Designing a nanobody against a fungal SAM domain protein

The target is a SAM domain-containing protein from the fungus Rhizophagus irregularis, and the sequence here may be just one domain of it. The site is a patch of helix and adjoining loop that mixes hydrophobic, polar and acidic side chains.

Target sequence: MDLCLKEIIHNFTTNELLFYLDNLNLQLDQEDIEILKRSKISGPNFLHLNKEDLLRINLELGPAITLSVFISKINAGTVQQEDLIPCIMRMKRPYSEYF

The starting binder, a 126-residue nanobody: QVQLQESGGGLVQAGGSLRLSCAASGNDFSRMTLGWYRQAPGKERELVASISRGGVTNYADSVKGRFTISRDNAKNTVYLQMNSLKPEDTAVYYCAAADAGSVVFGLFFEDDYSYWGQGTQVTVSS

Here is the predicted structure of the unmutated complex.
């Protein structure tokens, strides 16, 4: 399980989460980002969302599936990011300073 | 390849304002994440502000409410409007850019940014 990624995401504010998601290749458009913002989805909440929750906040089916699959992979520890720096090297500062 | 060129630095009195500009040459500006970093003498380089390709902004706590990052994709330019400047804002300011999808844990990691300007000096006198 990739505990480092899960812990970093868990500590994101809504704005930090949206910045992160917008920089990924998840094909989210501005409307998708605005829906998440209006719903005040933060790191802790994000990791507990499923497809049904995402549809309830009026995401379209495509983005809802995309995000639900991504969340599942994070929680299962199977997220593979090809440009990833080892978790130890990403923590150039004490963990508490990122949040 | 992207090349970044900062401008707008200089000497300013405390309480004053400056606007930094960073012009990008090359393709793909509109798909990049842009950031402003600064390095004061004897300190590590730190993130000041960043803006995603979709316009989501992020600010260091020390500048929130005083600085505004913006981008103009038609001019391939990112801006940093700095208001209510303080002596502790004195630093060399760097423009940085990252390709889409290359930002890993990306709110605060300078290692995610592949392209850097040469820096512009901002000096705030008391």
């Amino acid at each position: 399980m990739d505990l480092c990624l899960k812990e970093i995401i868990h500590n994101f504010t809504t704005n930090e989460l949206l910045f992160y998601l917008d920089n990924l290749n998840l094909q989210l458009d501005q409307e998708d980002i605005e829906i998440l913002k209006r719903s005040k989805i933060s790191g802790p909440n994000f990791l507990h969302l499923n497809k049904e929750d995402l549809l309830r906040i009026n995401l379209e089916l495509g983005p809802a599936i995309t995000l639900s699959v991504f969340i599942s992979k994070i929680n299962a520890g199977t997220v593979q990011q090809e440009d990833l720096i080892p978790c130890i090297m990403r923590m150039k500062r004490p963990y508490s300073e990122y949040f | 390849q992207v090349q970044l060129q900062e401008s707008g630095g200089g000497l300013v009195q405390a309480g004053g304002s400056l606007r930094l500009s960073c012009a990008a040459s090359g393709n793909d500006f509109s798909r990049m994440t842009l950031g402003w970093y600064r390095q004061a003498p004897g300190k590590e380089r730190e993130l000041v502000a960043s803006i995603s390709r979709g316009g989501v902004t992020n600010y260091a706590d020390s500048v929130k409410g005083r600085f505004t990052i913006s981008r103009d994709n038609a001019k391939n330019t990112v801006y940093l409007q700095m208001n209510s400047l303080k002596p502790e804002d004195t630093a060399v300011y760097y423009c940085a850019a990252a390709d889409a999808g290359s930002v890993v844990f990306g709110l605060f990691f300078e290692d995610d940014y592949s392209y850097w300007g040469q820096g512009t000096q901002v000096t705030v006198s008391s």

Residues are numbered sequentially along each chain, not by an antibody scheme. All structures and changes in binding here come from computation, not experiment. Swaps are always in the binder, and each variant is built on the best design so far and compared with it.

Does Gly54→Pro + Leu107→Ile + Phe108→Leu raise, lower or preserve predicted binding? The first swap is in CDR2 and the others in CDR3, but the starting design has no reliable placement on the target, so their contacts are unknown. The swaps lower it. The variant finds no reliable placement either, leaving no contacts to explain the drop.

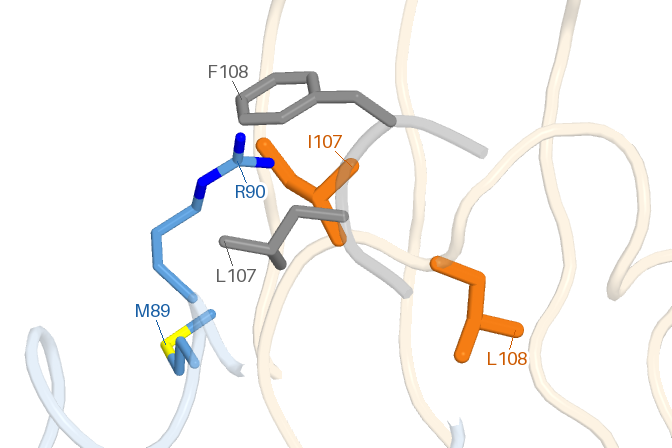
Leu107→Ile + Phe108→Leu near the target's Met89 and Arg90, with the old binder laid onto the new pose, old side chains gray, new ones orange and target residues blue. Dashes in these pictures mark polar contacts in a single prediction; the description keeps to bonds found in a majority of the models.

Suppose someone makes the swaps Val104→Arg + Gly106→Pro, at CDR3 positions with no known contacts. Would that be an upgrade? Yes, a predicted upgrade, and both carry forward. The binder now settles on the target, with Arg104 against the target's Asp83 and Pro106 against its Tyr20. Proline may stiffen the loop and arginine may suit the acidic neighbor, though their effects cannot be separated.

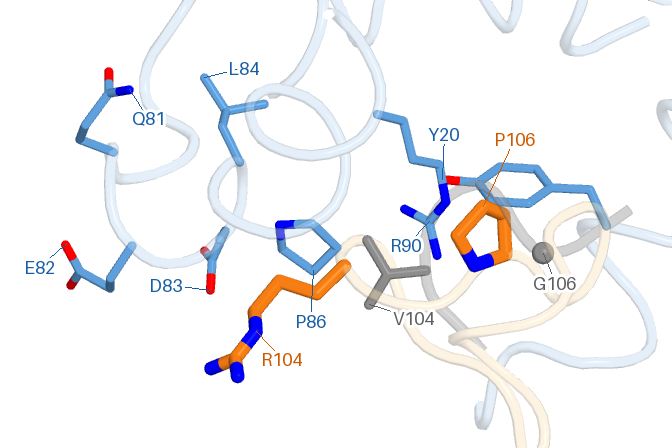
Val104→Arg + Gly106→Pro, with target residues including Tyr20, Glu82 and Asp83.

Should I expect Gly55→Met + Val103→Tyr + Pro106→Leu + Leu107→Ser to boost binding? Gly55 in CDR2 grazes the target's Asp22, while in CDR3 Val103 meets its Leu5, Pro106 its Tyr20, and Leu107 its Phe19 and Asn23. No, the model expects a decline. The binder no longer docks convincingly, perhaps because the loop loses both a rigid proline and a hydrophobic leucine.

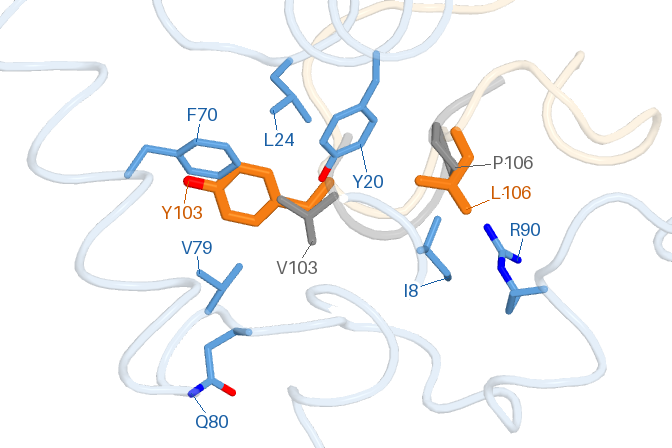
Val103→Tyr + Pro106→Leu, with target residues including Ile8, Tyr20 and Leu24.

What does Ser52→Thr + Asn58→Ile in CDR2 do to predicted binding? Ser52 lies against the target's Phe19 and hydrogen-bonds to its Asp22, and Asn58 brushes its Glu16. The pair roughly preserves it and is not kept. Threonine retains the hydroxyl and the same contacts. Ile58 reaches the target's Phe19 as the binder's Thr33 leaves that ring, possibly an even trade.

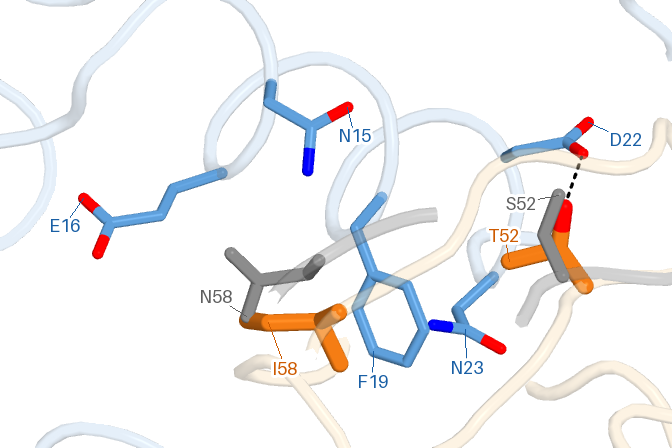
Ser52→Thr + Asn58→Ile, with target residues including Glu16, Phe19 and Asp22.

Would Leu107→Arg + Phe109→Ile be an upgrade? Leu107 rests on the target's Phe19 and Asn23, and Phe109 on its Arg90 and Tyr98. No, it is a predicted downgrade, with no dependable docking. Altering both hydrophobic contacts at once may be too much for this version of CDR3, but that condemns neither swap individually.

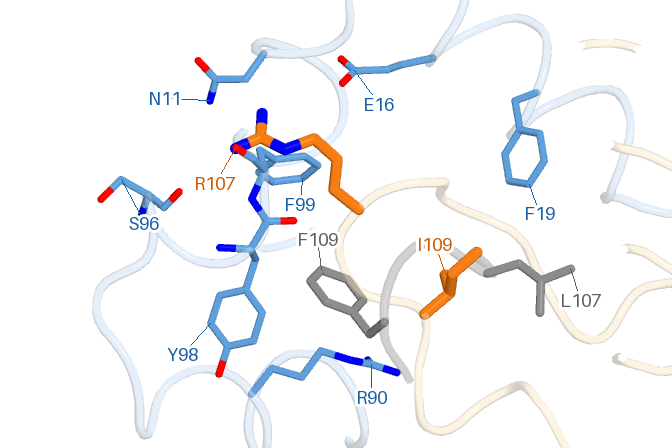
Leu107→Arg + Phe109→Ile, with the variant laid onto the earlier design's pose near the target's Phe19, Arg90 and Tyr98.

Is a boost likely from Ser52→Thr + Gly54→Phe + Phe109→Ile? Ser52 and Gly54 hydrogen-bond to the target's Asp22, the glycine through its backbone, and Phe109 meets the target's Arg90 and Tyr98. Yes, a large boost is predicted, and all three swaps are kept. Thr52 and Ile109 hold the old contacts, while Phe54 keeps the backbone bond and lays its ring against the target's Asp22, Asp29 and Gln30. The binder shifts, its Arg53 forms a salt bridge with the target's Asp22, and Leu107 moves off the target's Phe19. The added ring is a plausible contributor, though it is not tested alone.

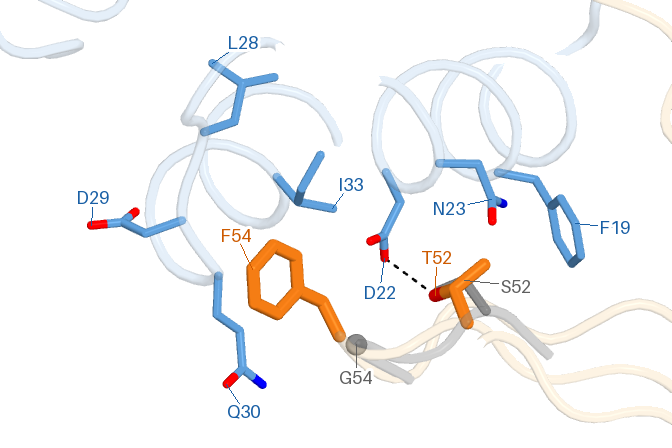
Gly54→Phe + Ser52→Thr, with target residues including Phe19, Asp22, Asp29 and Gln30.

Does Arg53→Val + Leu107→Val raise, lower or preserve modelled binding? Arg53 holds the target's Asp22 by a salt bridge and a hydrogen bond to its backbone, and Leu107 now sits against the target's Ile8, Phe12 and Tyr98. The pair lowers it sharply. Val53 can make neither bond, and the shorter Val107 meets the target's Tyr98 and Phe99 instead. A new salt bridge from the binder's Glu44 to the target's Arg93 apparently cannot make up for these losses.

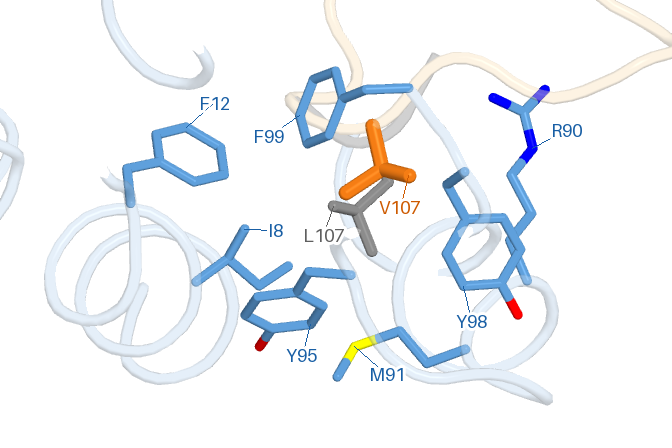
Leu107→Val, with target residues including Ile8, Phe12, Tyr98 and Phe99.

Suppose the swaps are Ser50→Phe + Phe105→Leu + Pro106→Lys + Leu107→Phe. Is that an upgrade? Ser50 in CDR2 touches the target's Phe19, and the three CDR3 residues together cover its Leu5, Ile8, Phe12, Tyr20, Arg90 and Tyr98. No, the prediction is a steep downgrade, with no trustworthy placement. A ring at position 50 may crowd the interface, and lysine may be a poor stand-in for proline on a hydrophobic surface.

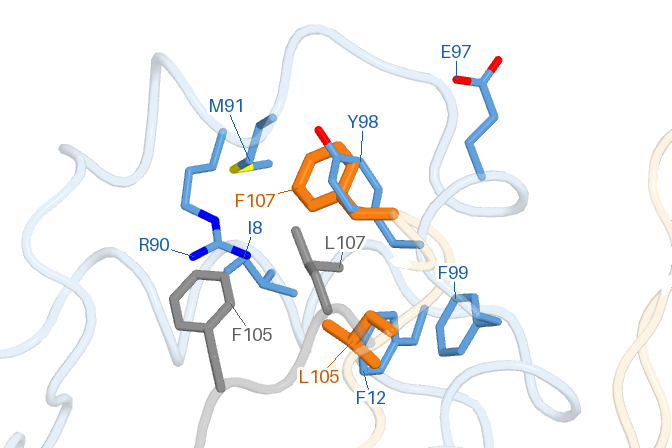
Phe105→Leu + Leu107→Phe, with the variant laid onto the earlier design's pose near the target's Ile8, Phe12 and Arg90.

Should I expect a boost from Thr52→Ser + Arg53→Lys + Leu107→Tyr? Thr52 and Arg53 both bond to the target's Asp22, and Leu107 lies against its Ile8, Phe12 and Tyr98. No, a decline is predicted. Ser52 and Lys53 keep their bonds, but Tyr107 retains only the target's Phe12. The binder shifts, pulling its Phe105 off the target's Arg90 and its Pro106 off the target's Leu5, so the bulky tyrosine is the likeliest cause.

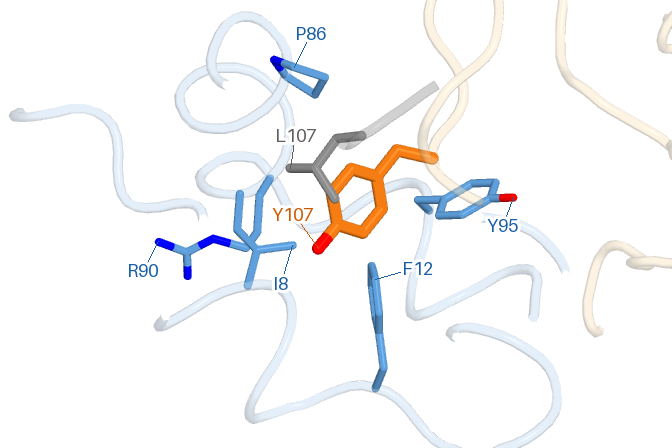
Leu107→Tyr, with the old binder laid onto the new pose near the target's Ile8, Phe12 and Arg90.

Which way does Ser50→Gly + Thr52→Pro + Pro106→Gly + Phe108→Trp move predicted binding? Ser50, Thr52 and Phe108 all touch the target's Phe19, Thr52 bonds to its Asp22, Phe108 pairs backbones with its Phe99, and Pro106 covers a patch including its Phe12 and Tyr20. It goes down. The glycines make only glancing contact, Pro52 has no hydroxyl to offer, and Trp108 finds no lasting partner. The binder shifts and Arg53 releases the target's Asp22, losses that new backbone bonds from the binder's Gly55 and Val56 seem unable to offset.

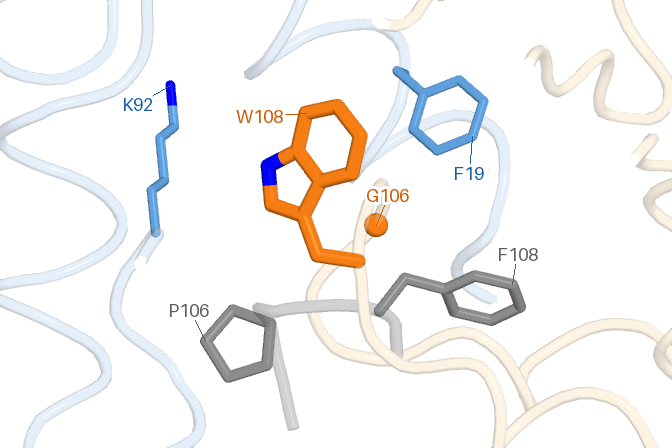
Pro106→Gly + Phe108→Trp, with the old binder laid onto the new pose near the target's Phe19 and Lys92.

Would Arg53→Lys + Asn58→Ile + Ala100→Ser count as an upgrade? Arg53 bridges to the target's Asp22, Asn58 touches its Phe19 and Phe99, and Ala100 in CDR3 has no regular partner. No, the model calls it more of a wash, and the swaps are not kept. Each new residue behaves like the old one, though the binder's Phe105 slips off the target's Arg90. Lysine appears to supply the positive charge as well as arginine does.

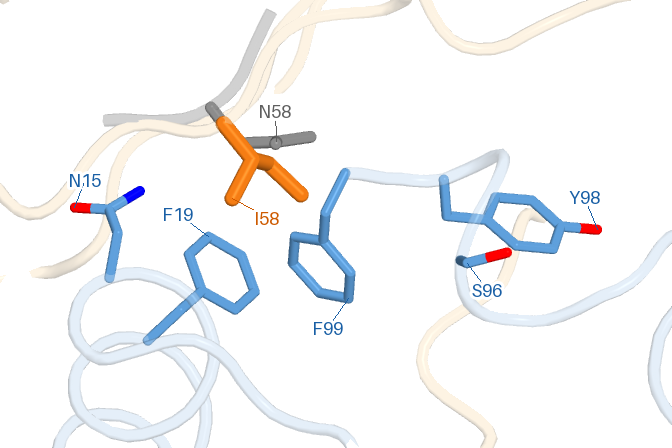
Asn58→Ile, with target residues including Asn15, Phe19 and Phe99.

Is Phe105→Gly + Ile109→Gln + Tyr113→Trp likely to boost binding? In CDR3, Phe105 meets the target's Ile8 and Arg90, Ile109 its Arg90 and Tyr98, and Tyr113 just reaches its Phe99. No, expect a decline in the prediction. Gly105 only skims the target's Tyr20, Gln109 keeps just its Tyr98, and Trp113 has no stable contact. The binder's Leu107 also leaves the target's Phe12, so the combination may shed too much packing.

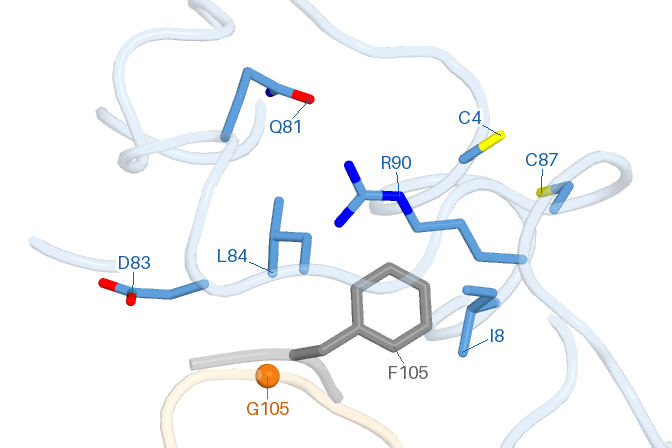
Phe105→Gly, with target residues including Ile8, Asp83 and Arg90.

Does Gly55→Asn + Arg104→Ala raise, lower or preserve computed binding? Gly55 only grazes the target's Asp22, and Arg104 its Glu82. The pair lowers it greatly. The new residues make similarly faint contacts, which do not explain so large a drop. Elsewhere the binder's Val103, Pro106 and Leu107 each lose a partner, hinting that loop shape or charge matters here.

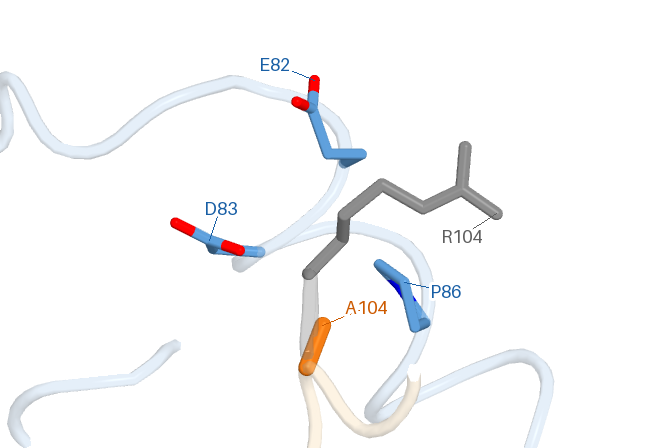
Arg104→Ala, with the target's Glu82, Asp83 and Pro86.

Suppose someone combines Arg53→Lys + Asn58→Ile + Phe105→Gly + Leu107→Arg. Would binding improve? Arg53 bonds to the target's Asp22, Asn58 touches its Phe19 and Phe99, Phe105 its Ile8 and Arg90, and Leu107 its Ile8, Phe12 and Tyr98. Yes, it is a predicted upgrade, and all four carry forward. Lys53 keeps both bonds, Ile58 stays on the target's Phe19, and Gly105 makes little contact. Arg107 lies against the target's Phe12 and forms a salt bridge with its Glu16. Both CDR3 swaps appeared earlier in losing variants, so their value probably depends on their surroundings, with glycine perhaps letting the arginine reach the acid.

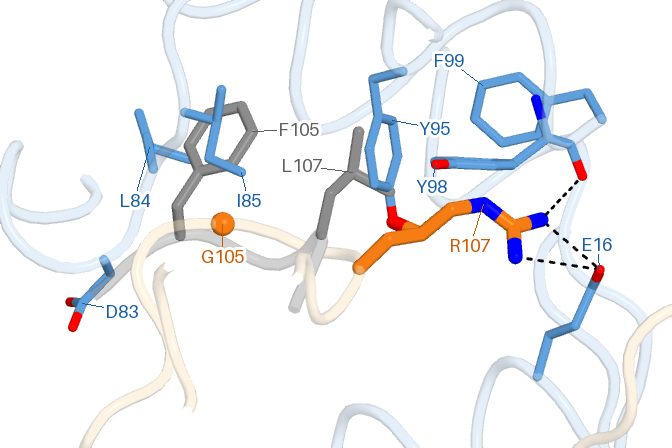
Leu107→Arg + Phe105→Gly, with target residues including Glu16, Asp83 and Ile85.

Should I expect Phe54→Gly + Gly101→Arg to boost binding? Phe54 covers the target's Asp22, Asp29 and Gln30, and Gly101 in CDR3 brushes its Asn23 and Asn25. No, the model points to a decline. Gly54 keeps the backbone bond but loses the ring's packing, Arg101 adds no firm contact, and the shifted binder's Arg107 leaves the target's Phe12. This supports a role for the ring, although the arginine may share the blame.

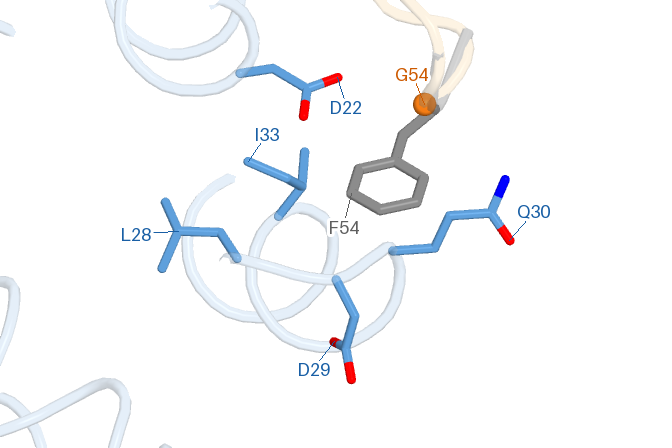
Phe54→Gly, with the target's Asp22, Leu28, Asp29, Gln30 and Ile33.

What happens to predicted binding with Ala100→Ser + Phe108→Pro? Ala100 has no regular partner, while Phe108 rests on the target's Phe19 and Asn23. It rises, and both swaps are kept. Ser100 just reaches the target's Asn25, Pro108 stays on its Phe19, and the binder's Arg107 leaves its Phe12. The contacts do not account for the gain, though proline may hold CDR3 in a favorable shape.

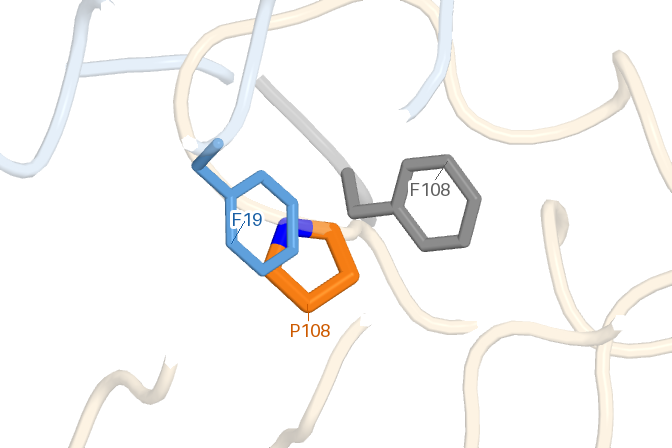
Phe108→Pro, with the old binder laid onto the new pose beside the target's Phe19.

Would Thr33→Glu + Gly101→Glu + Arg107→His be an upgrade? Thr33 in CDR1 hydrogen-bonds to the target's Asn23, Gly101 brushes the same residue, and Arg107 now only grazes the target's Phe19. No, it is a predicted downgrade. Glu101 bonds to the target's Asn25 and His107 to the backbone of its Glu97 and Tyr98. However, Glu33 trades the threonine's bond for contact with the target's Phe19, which the binder's Ser50 leaves. Added negative charge may also be unwelcome on this acidic surface.

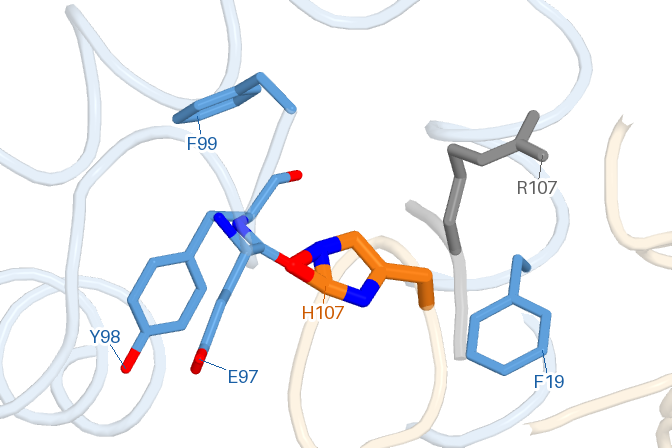
Arg107→His, with the target's Phe19, Glu97, Tyr98 and Phe99.

The best design overall is the variant that adds Ala100→Ser + Phe108→Pro. It docks with confidence and is predicted to bind far better than the start. It also carries Ser52→Thr + Arg53→Lys + Gly54→Phe + Asn58→Ile + Val104→Arg + Phe105→Gly + Gly106→Pro + Leu107→Arg + Phe109→Ile.

Final sequence: QVQLQESGGGLVQAGGSLRLSCAASGNDFSRMTLGWYRQAPGKERELVASITKFGVTIYADSVKGRFTISRDNAKNTVYLQMNSLKPEDTAVYYCAAADSGSVRGPRPIEDDYSYWGQGTQVTVSS

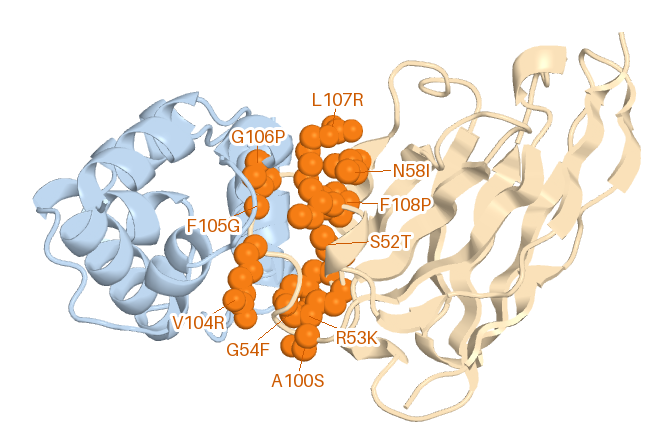
The whole final complex, with the target pale blue, the binder pale orange and side chains that differ from the start as orange spheres.

So what does this target want from a binder? The predictions favor an interface built around its Phe19 and Asp22. The binder surrounds the Phe19 ring with small or aliphatic side chains: Ser50, Thr52, Val56, Ile58, Val103 and Pro108. It meets Asp22 with a hydroxyl at position 52, lysine or arginine at 53, and the backbone of 54, whose phenylalanine ring extends over the target's Leu28, Asp29, Gln30 and Ile33. The binder's Thr33 and the backbone of its Thr57 add hydrogen bonds to the target's Asn23 and Asn15, respectively, and its Pro106 sits on the target's Phe12 and Glu16.

The predictions also favor keeping the binder's Gly55 and Arg104, and arginine at 107 alongside Gly105, although the salt bridge to the target's Glu16 does not persist in the final model. They argue against removing the charge at binder position 53, the ring at 54 or the proline at 106, and against aromatics at 50 or 107 and added acids at 33 and 101. Because every variant combines swaps, these are tendencies rather than verdicts on single residues.